# Mutating a nanobody against a Rosistilla CheX-like protein

The target was a chemotaxis phosphatase CheX-like domain-containing protein from Rosistilla: MLTSENQAFQKAVEEILASCLSCDATLKEIGETTPADRIHEIKGIIGISGAICGTAALSITRDFAYKATGALLGETPTELNSDVVDAVGEIVNMIAGRARVLLGNEATNMSLPSVILGQCEIAFGSENHGTCLRFETPWGPVSMELVLKQQSNSPIPNVTPVAILA

The starting binder was a 116-residue nanobody: EVQLVESGGGLVQAGGSLRLFCAASGFTLRKYIMAWLRQAPGKRREWVALIFGKGNTDYADSVKDRFTISRDNAKNTVSLQMNSLKPEDTAIYFCARSKYGRADLWGQGTQVTVSS

In silico complex, binder last:
């Protein structure tokens, strides 16, 4: 059973991929990260702070990233370049932003995305366990790794709505 | 010198229409996500409309079906067609180059005033 945060990210992945990439994603598995996830050659990582704190990571193959770049920028690259890095960053940012809206958490902030190139595993501390949402798409597998928690008490009853991000 | 210059603002009666223009110089729009934002007196700057390099668009709920963002890569411009204007649309409108939901380049803005 998904937490409300994980359900929001599932919907966000599905909605963003459909609307922005015309690429339907289907959730196939929920679990922990496994060595089989190393087929994902590229990760877009974004930090979340405020009412909900943690990390969201989008894990995709090189082929997915090239097709996604083409869908966003109008030119499908043939090599791993700065356009691919920018597109992956935009995608993870849009997913996290949509999930924030679905949760109604206006006091939640997002970091700038970071993009990791190459096969890797994200390691969490022994006290933190993540949820991995595994999707199938026409362009290959997509995973969303989430390590999220609610702040048990806001140290500041500061309901500063949304930081102006413009 | 990289810059964005907005134009087309003015005074218009409620229910009217206005078209804003944004000219880019010093860079080519083609690959960039472009946006219109606005700031009403005493309020935070809010995004209004977004257009991707491929031409897909996204709009704030408050302006959906009334505003249309478009781009002309050959003229290196972005425009915002605003129909069915309301007094609540009164604001300074900014053209911006967007990255990760943030503006990394801004114009100076153009004033739109909607009178009742």
């Amino acid at each position: 059973m998904l937490t409300s945060e994980n359900q929001a990210f599932q919907k966000a992945v599905e909605e963003i991929l459909a609307s922005c990439l015309s690429c339907d994603a289907t959730l196939k598995e929920i679990g922990e990260t496994t060595p089989a996830d190393r087929i994902h050659e590229i990760k877009g990582i974004i930090g979340i702070s405020g009412a909900i704190c943690g990390t969201a990571a989008l894990s995709i193959t090189r082929d997915f990233a090239y097709k996604a770049t083409g869908a966003l920028l109008g030119e499908t690259p043939t090599e791993l370049n700065s356009d691919v890095v920018d597109a992956v960053g935009e995608i993870v940012n849009m997913i996290a932003g949509r999930a924030r809206v679905l949760l109604g958490n206006e006091a939640t902030n997002m970091s700038l995305p970071s993009v990791i190139l190459g096969q890797c595993e994200i390691a969490f501390g022994s006290e933190n366990h993540g949820t991995c949402l595994r999707f199938e798409t026409p362009w290959g597998p997509v995973s969303m790794e989430l390590v999220l928690k609610q702040q048990s008490n806001s140290p500041i009853p500061n309901v500063t709505p949304v930081a102006i991000l413009a | 010198e990289v810059q964005l210059v907005e134009s087309g603002g003015g005074l218009v009666q409620a229910g009217g229409s206005l078209r804003l223009f944004c000219a880019a110089s010093g860079f080519t729009l083609r690959k960039y996500i472009m946006a219109w934002l606005r700031q009403a007196p005493g309020k935070r700057r809010e995004w209004v409309a977004l257009i991707f390099g491929k031409g897909n668009t996204d709009y704030a709920d408050s302006v959906k079906d009334r505003f249309t963002i478009s781009r002309d890569n050959a003229k290196n411009t972005v425009s915002l067609q605003m129909n069915s204007l309301k007094p609540e649309d009164t604001a300074i409108y900014f053209c911006a180059r967007s990255k990760y939901g943030r503006a990394d380049l801004w114009g100076q803005g153009t004033q739109v005033t909607v009178s009742s």

The target site included helical residues, both nonpolar (Cys20, Leu72, Leu73, Gly89, Met94) and polar (Asp83, Asp86, Glu90, Asn93), along with Met110 on a strand and Glu75, Leu112 and Pro113 in loops.

All structures and binding changes here came from a computer model's assessment of each variant's interface, not from measurement. Each candidate was built on the best design so far, called the baseline. Nanobody numbering is sequential, and CDR1 to CDR3 are its binding loops.

## Candidate 1: K99H, R102W, A103F

These mutations put ring-bearing side chains in place of Lys99, Arg102 and Ala103 in CDR3. The starting nanobody could not be placed reliably on the target, so its contacts were unknown. Relative to the baseline, the trio weakened the predicted association, and placement stayed uncertain.

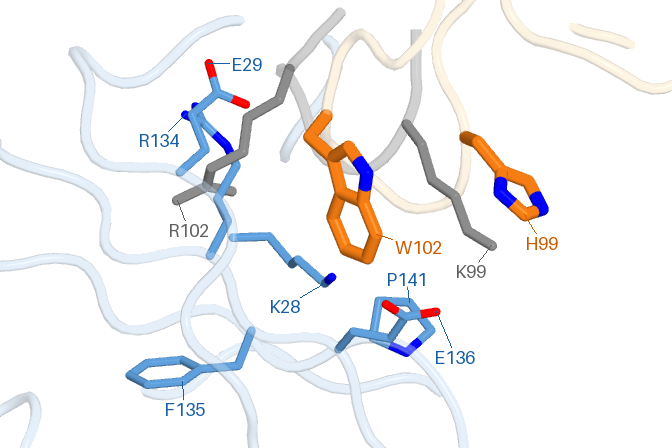
R102W and K99H near target Arg134, Phe135 and Glu136, with the old binder laid onto the new pose, old side chains gray, new ones orange and target residues blue. In every panel, a dashed line is a polar contact in that particular model; the discussion ignores those that don't recur across predictions.

## Candidate 2: K31H, K99N, Y100H

This set replaced Lys31 in CDR1 and Lys99 and Tyr100 in CDR3, reducing positive charge. The binder bearing it was predicted to engage the target less tightly than the baseline. No dependable contacts emerged, and no single mutation could be blamed.

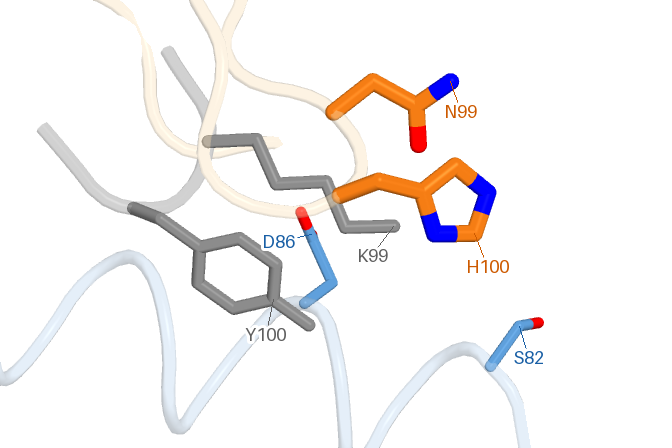
Y100H and K99N near target Ser82 and Asp86, with the old binder laid onto the new pose.

## Candidate 3: Y100L

Tyr100 in CDR3 became leucine, giving up its ring and hydroxyl. Scoring Y100L suggested poorer predicted binding. Either feature may have mattered, but the model was too uncertain to show how.

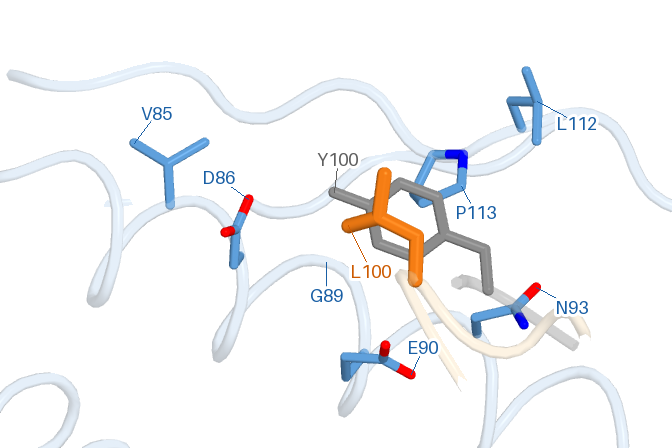
Y100L beside target Gly89, Glu90, Asn93 and Pro113.

## Candidate 4: I33R

In CDR1, nonpolar Ile33 gave way to a long, charged arginine. Relative to the baseline, I33R weakened the modelled association. The position perhaps preferred a hydrophobic residue, though no reliable contacts confirmed this.

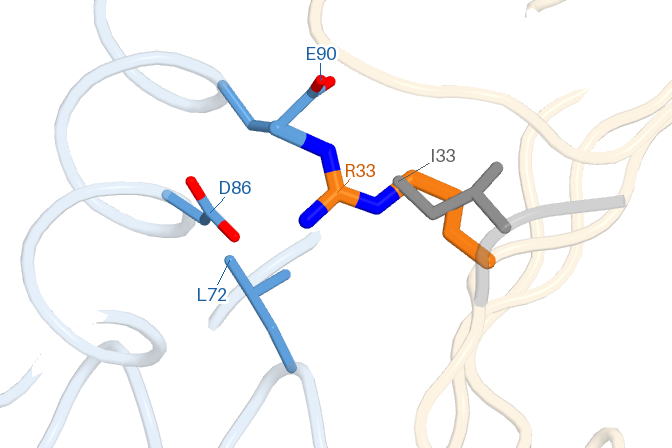
I33R beside target Leu72, Asp86 and Glu90.

## Candidate 5: G53E

Gly53 in CDR2 acquired an acidic side chain. The binder bearing G53E was expected to engage the target less tightly than the baseline. With its placement unresolved, charge, bulk and lost flexibility were all possible causes.

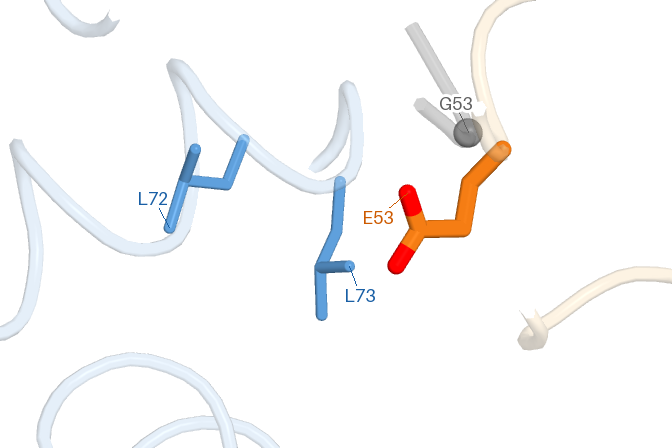
G53E beside target Leu72 and Leu73.

## Candidate 6: I33T, K54R, G101V

Every loop changed: Ile33 became polar, Lys54 kept its charge as arginine, and Gly101 gained a branched side chain. Scoring the combination suggested poorer computed binding. The uncertain structure offered no explanation.

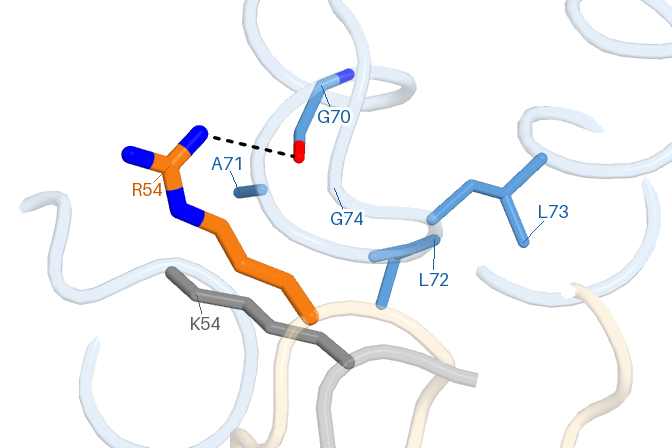
K54R beside target Gly70 through Gly74.

## Candidate 7: R102A

Arg102 in CDR3 was trimmed to alanine. Relative to the baseline, R102A weakened the predicted association. Reach and charge disappeared together, and there were no trustworthy contacts to separate their effects.

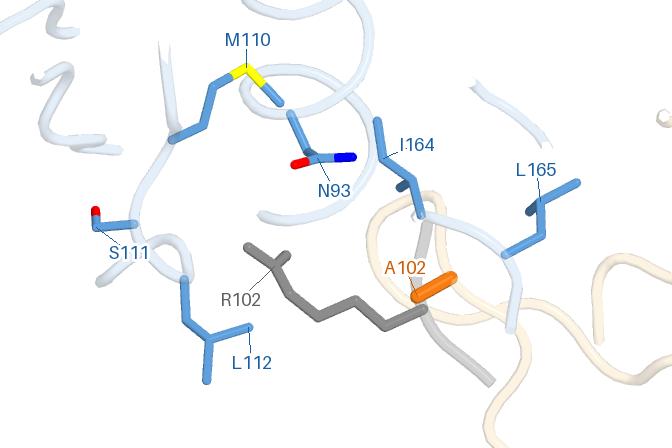
R102A beside target Asn93, Met110 and Leu112.

## Candidate 8: K31R, I33V, K99I

Conservative swaps at Lys31 and Ile33 in CDR1 accompanied a hydrophobic replacement for Lys99 in CDR3. This binder was predicted to engage the target less tightly than the baseline. It found no settled position, leaving the cause unknown.

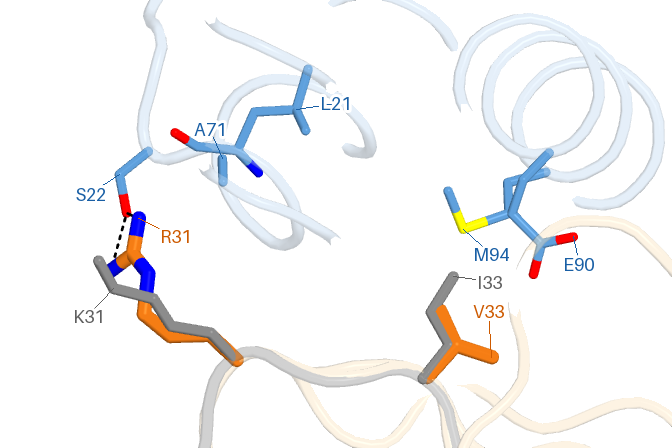
K31R and I33V near target Leu21, Glu90 and Met94, with the old binder laid onto the new pose.

## Candidate 9: R102L

The binder's Arg102 became leucine, uncharged but bulkier than alanine. Scoring R102L suggested poorer predicted binding. Contacts remained unclear, but leucine's bulk apparently could not substitute for arginine in this background.

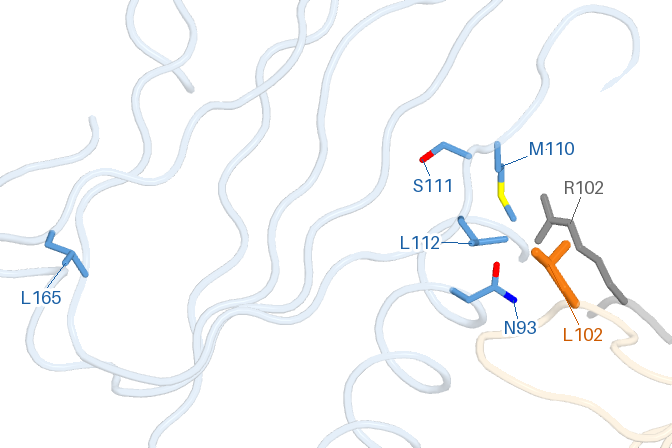
R102L beside target Asn93, Met110 and Leu112.

## Candidate 10: G53K

Gly53 in CDR2 received a positive side chain. Relative to the baseline, G53K weakened the computed association, again without a reliable placement. Since both charges had fared poorly, simply losing glycine seemed the likelier problem.

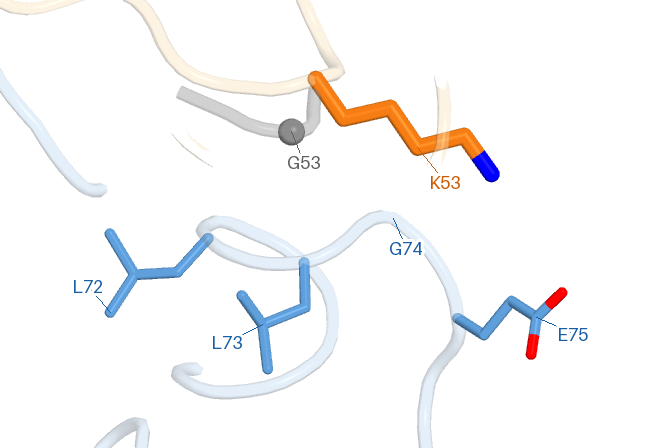
G53K beside target Leu72 through Glu75.

## Candidate 11: K99R

Lys99 in CDR3 became arginine. The binder bearing K99R was predicted to engage the target about as tightly as the baseline. Preserving the charge may have sufficed, though the contacts were still uncertain. The starting sequence remained the baseline.

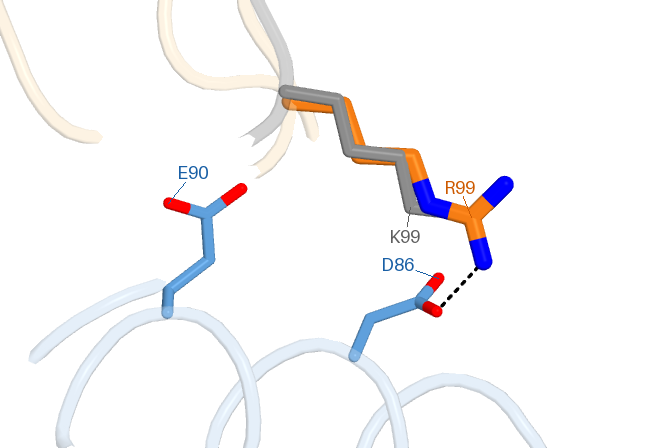
K99R beside target Asp86 and Glu90.

## Candidate 12: I33F

Ile33 in CDR1, with no established contacts, became phenylalanine. Scoring I33F suggested better predicted binding, and it was carried forward. The nanobody now had a credible placement, with Phe33 resting against target Glu90 and Met94. A broad, uncharged ring plausibly covered that helical surface better than isoleucine or arginine could.

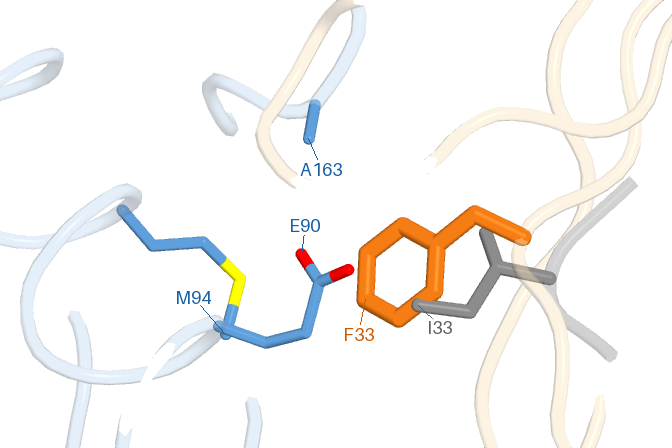
I33F beside target Glu90 and Met94.

## Candidate 13: Y32K, F52L, K54G

Tyr32 in CDR1 had no consistent target contact. In CDR2, Phe52 lay against target Cys20, and Lys54 only grazed target Gly70, Ala71 and Gly74. Relative to the baseline, these mutations greatly strengthened the predicted association, and all were kept.

Lys32 still had no steady partner and Leu52 retained the Cys20 contact, while Gly54 hydrogen-bonded to target Leu72, backbone to backbone. Binder Lys31 gained packing against target Glu75, and Phe33 traded target Met94 for Leu72. Glycine may have let CDR2 approach closely enough to pair backbones, but no mutation was tested alone.

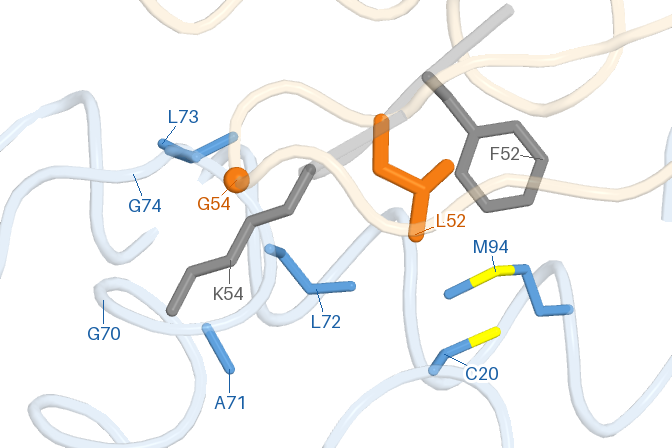
K54G and F52L beside target Cys20, Leu72 and Met94.

## Candidate 14: L52R, G54P, Y100A

Binder Leu52 touched target Cys20, and Gly54 bonded to target Leu72. Binder Tyr100 lay against target Gly89, Glu90, Asn93 and Pro113, its backbone hydrogen-bonding to Glu90 and Asn93. The binder bearing these mutations was predicted to engage the target far less tightly than the baseline.

The nanobody shifted. Arg52 formed a salt bridge with target Glu90 and touched Leu72 and Met94, but Pro54 and Ala100 merely brushed the target. The salt bridge from binder Lys99 to target Asp86 also vanished. Proline lacks a backbone NH and alanine cannot cover what a ring does, so both could have contributed, as could arginine drawing the loop elsewhere.

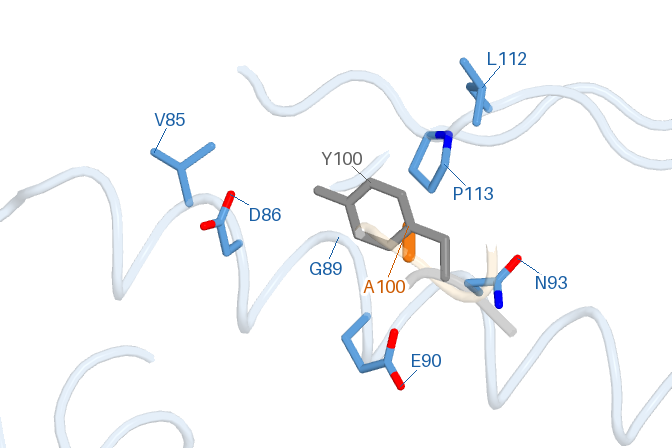
Y100A beside target Gly89, Glu90, Asn93 and Pro113.

## Candidate 15: R102M

Methionine replaced binder Arg102, which hydrogen-bonded to the backbone of target Met110 and leaned on Leu112. Scoring R102M suggested essentially unchanged predicted binding, so arginine stayed. Met102 made no lasting contact, implying that arginine's interactions added little here. The earlier losses with alanine and leucine came in a different background, and these contacts did not explain them.

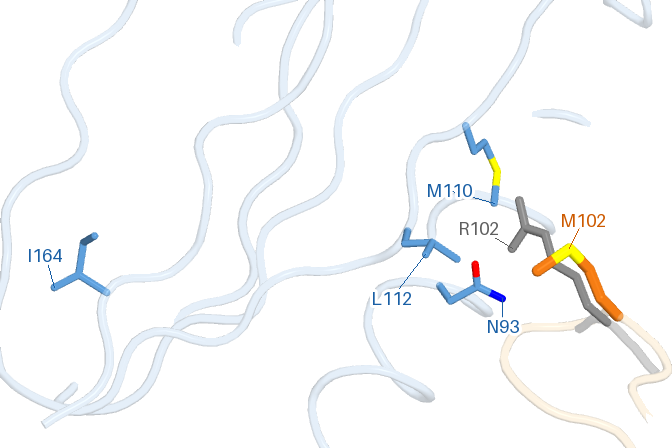
R102M beside target Asn93, Met110 and Leu112.

## Candidate 16: D58L

Asp58 in CDR2, which had no steady target partner, became leucine. Relative to the baseline, D58L strengthened the modelled association and was carried forward. Leu58 joined Leu52 against target Cys20, probably extending a hydrophobic patch that a carboxylate suited poorly.

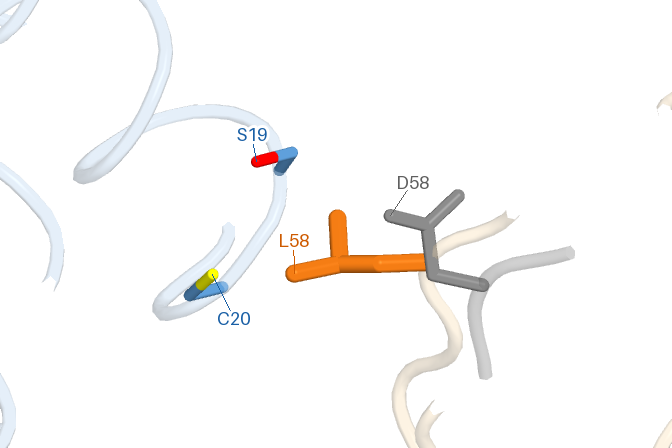
D58L beside target Ser19 and Cys20.

## Candidate 17: Y100K

Lysine replaced binder Tyr100, which covered target Gly89, Glu90, Leu112 and Pro113 and bonded through its backbone to Glu90 and Asn93. The binder bearing Y100K was expected to engage the target less tightly than the baseline.

Lys100 kept those bonds and much of the packing, touching Asn93 instead of Leu112. Binder Asn56 gained a hydrogen bond to target Ser22, but Lys99 lost target Asp86, and Arg102 lost target Met110 and Leu112. The tyrosine ring may have helped position CDR3, which would also fit the Y100L result.

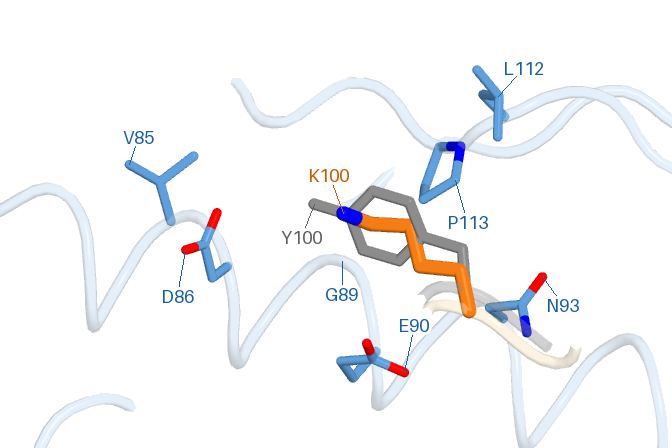
Y100K beside target Asp86, Glu90, Leu112 and Pro113.

## Candidate 18: G53L

Leucine replaced binder Gly53, whose backbone hydrogen-bonded to that of target Leu72. Scoring G53L suggested far poorer predicted binding. Leu53 touched target Leu73, but the backbone bond disappeared, and binder Lys31 lost its packing against target Leu73 and Glu75 and its salt bridge to Glu75. As glutamate and lysine had also lost here, the loop likely needed glycine's small size or backbone freedom.

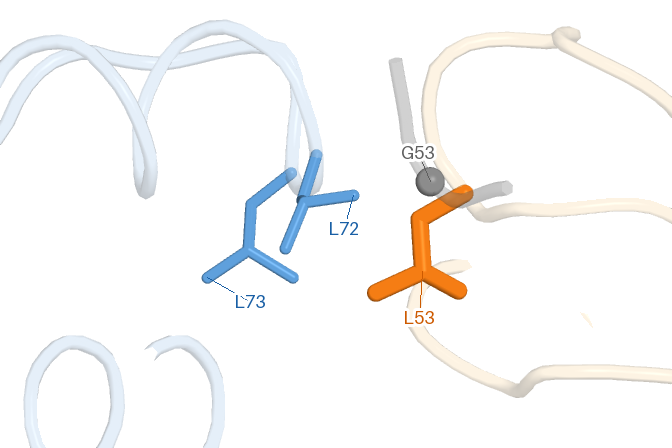
G53L beside target Leu72 and Leu73.

## The final design and what this target wants

Candidate 16, carrying Y32K, I33F, F52L, K54G and D58L, was the best overall, with a confidently modelled interface and far better predicted binding than the start: EVQLVESGGGLVQAGGSLRLFCAASGFTLRKKFMAWLRQAPGKRREWVALILGGGNTLYADSVKDRFTISRDNAKNTVSLQMNSLKPEDTAIYFCARSKYGRADLWGQGTQVTVSS

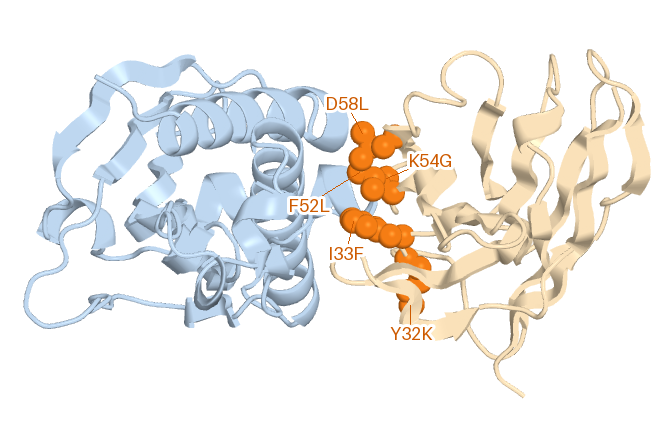
The final complex, with the target pale blue, the binder pale orange and side chains differing from the start as orange spheres.

In CDR2, the predictions favored glycines at 53 and 54, pairing with the backbone of target Leu72, and leucines at 52 and 58 against target Cys20, whose backbone bonded to binder Asn56. The evidence at 52 and 54 came only from combined mutations.

In CDR1, they favored an aromatic residue at 33 against target Leu72 and Glu90. Binder Arg30 and Lys31 formed salt bridges with target Glu75, and Lys31 also with Asp83, although neither was tested alone. In CDR3, they favored tyrosine at 100 across target Gly89, Glu90, Leu112 and Pro113, and probably a positive charge at 99 facing target Asp86. Position 102 tolerated methionine.

The predictions argued against side chains at binder position 53, arginine at 33 and replacing Tyr100. New side-chain contacts were a poor trade when the backbone pairing with target Leu72 was disrupted along the way.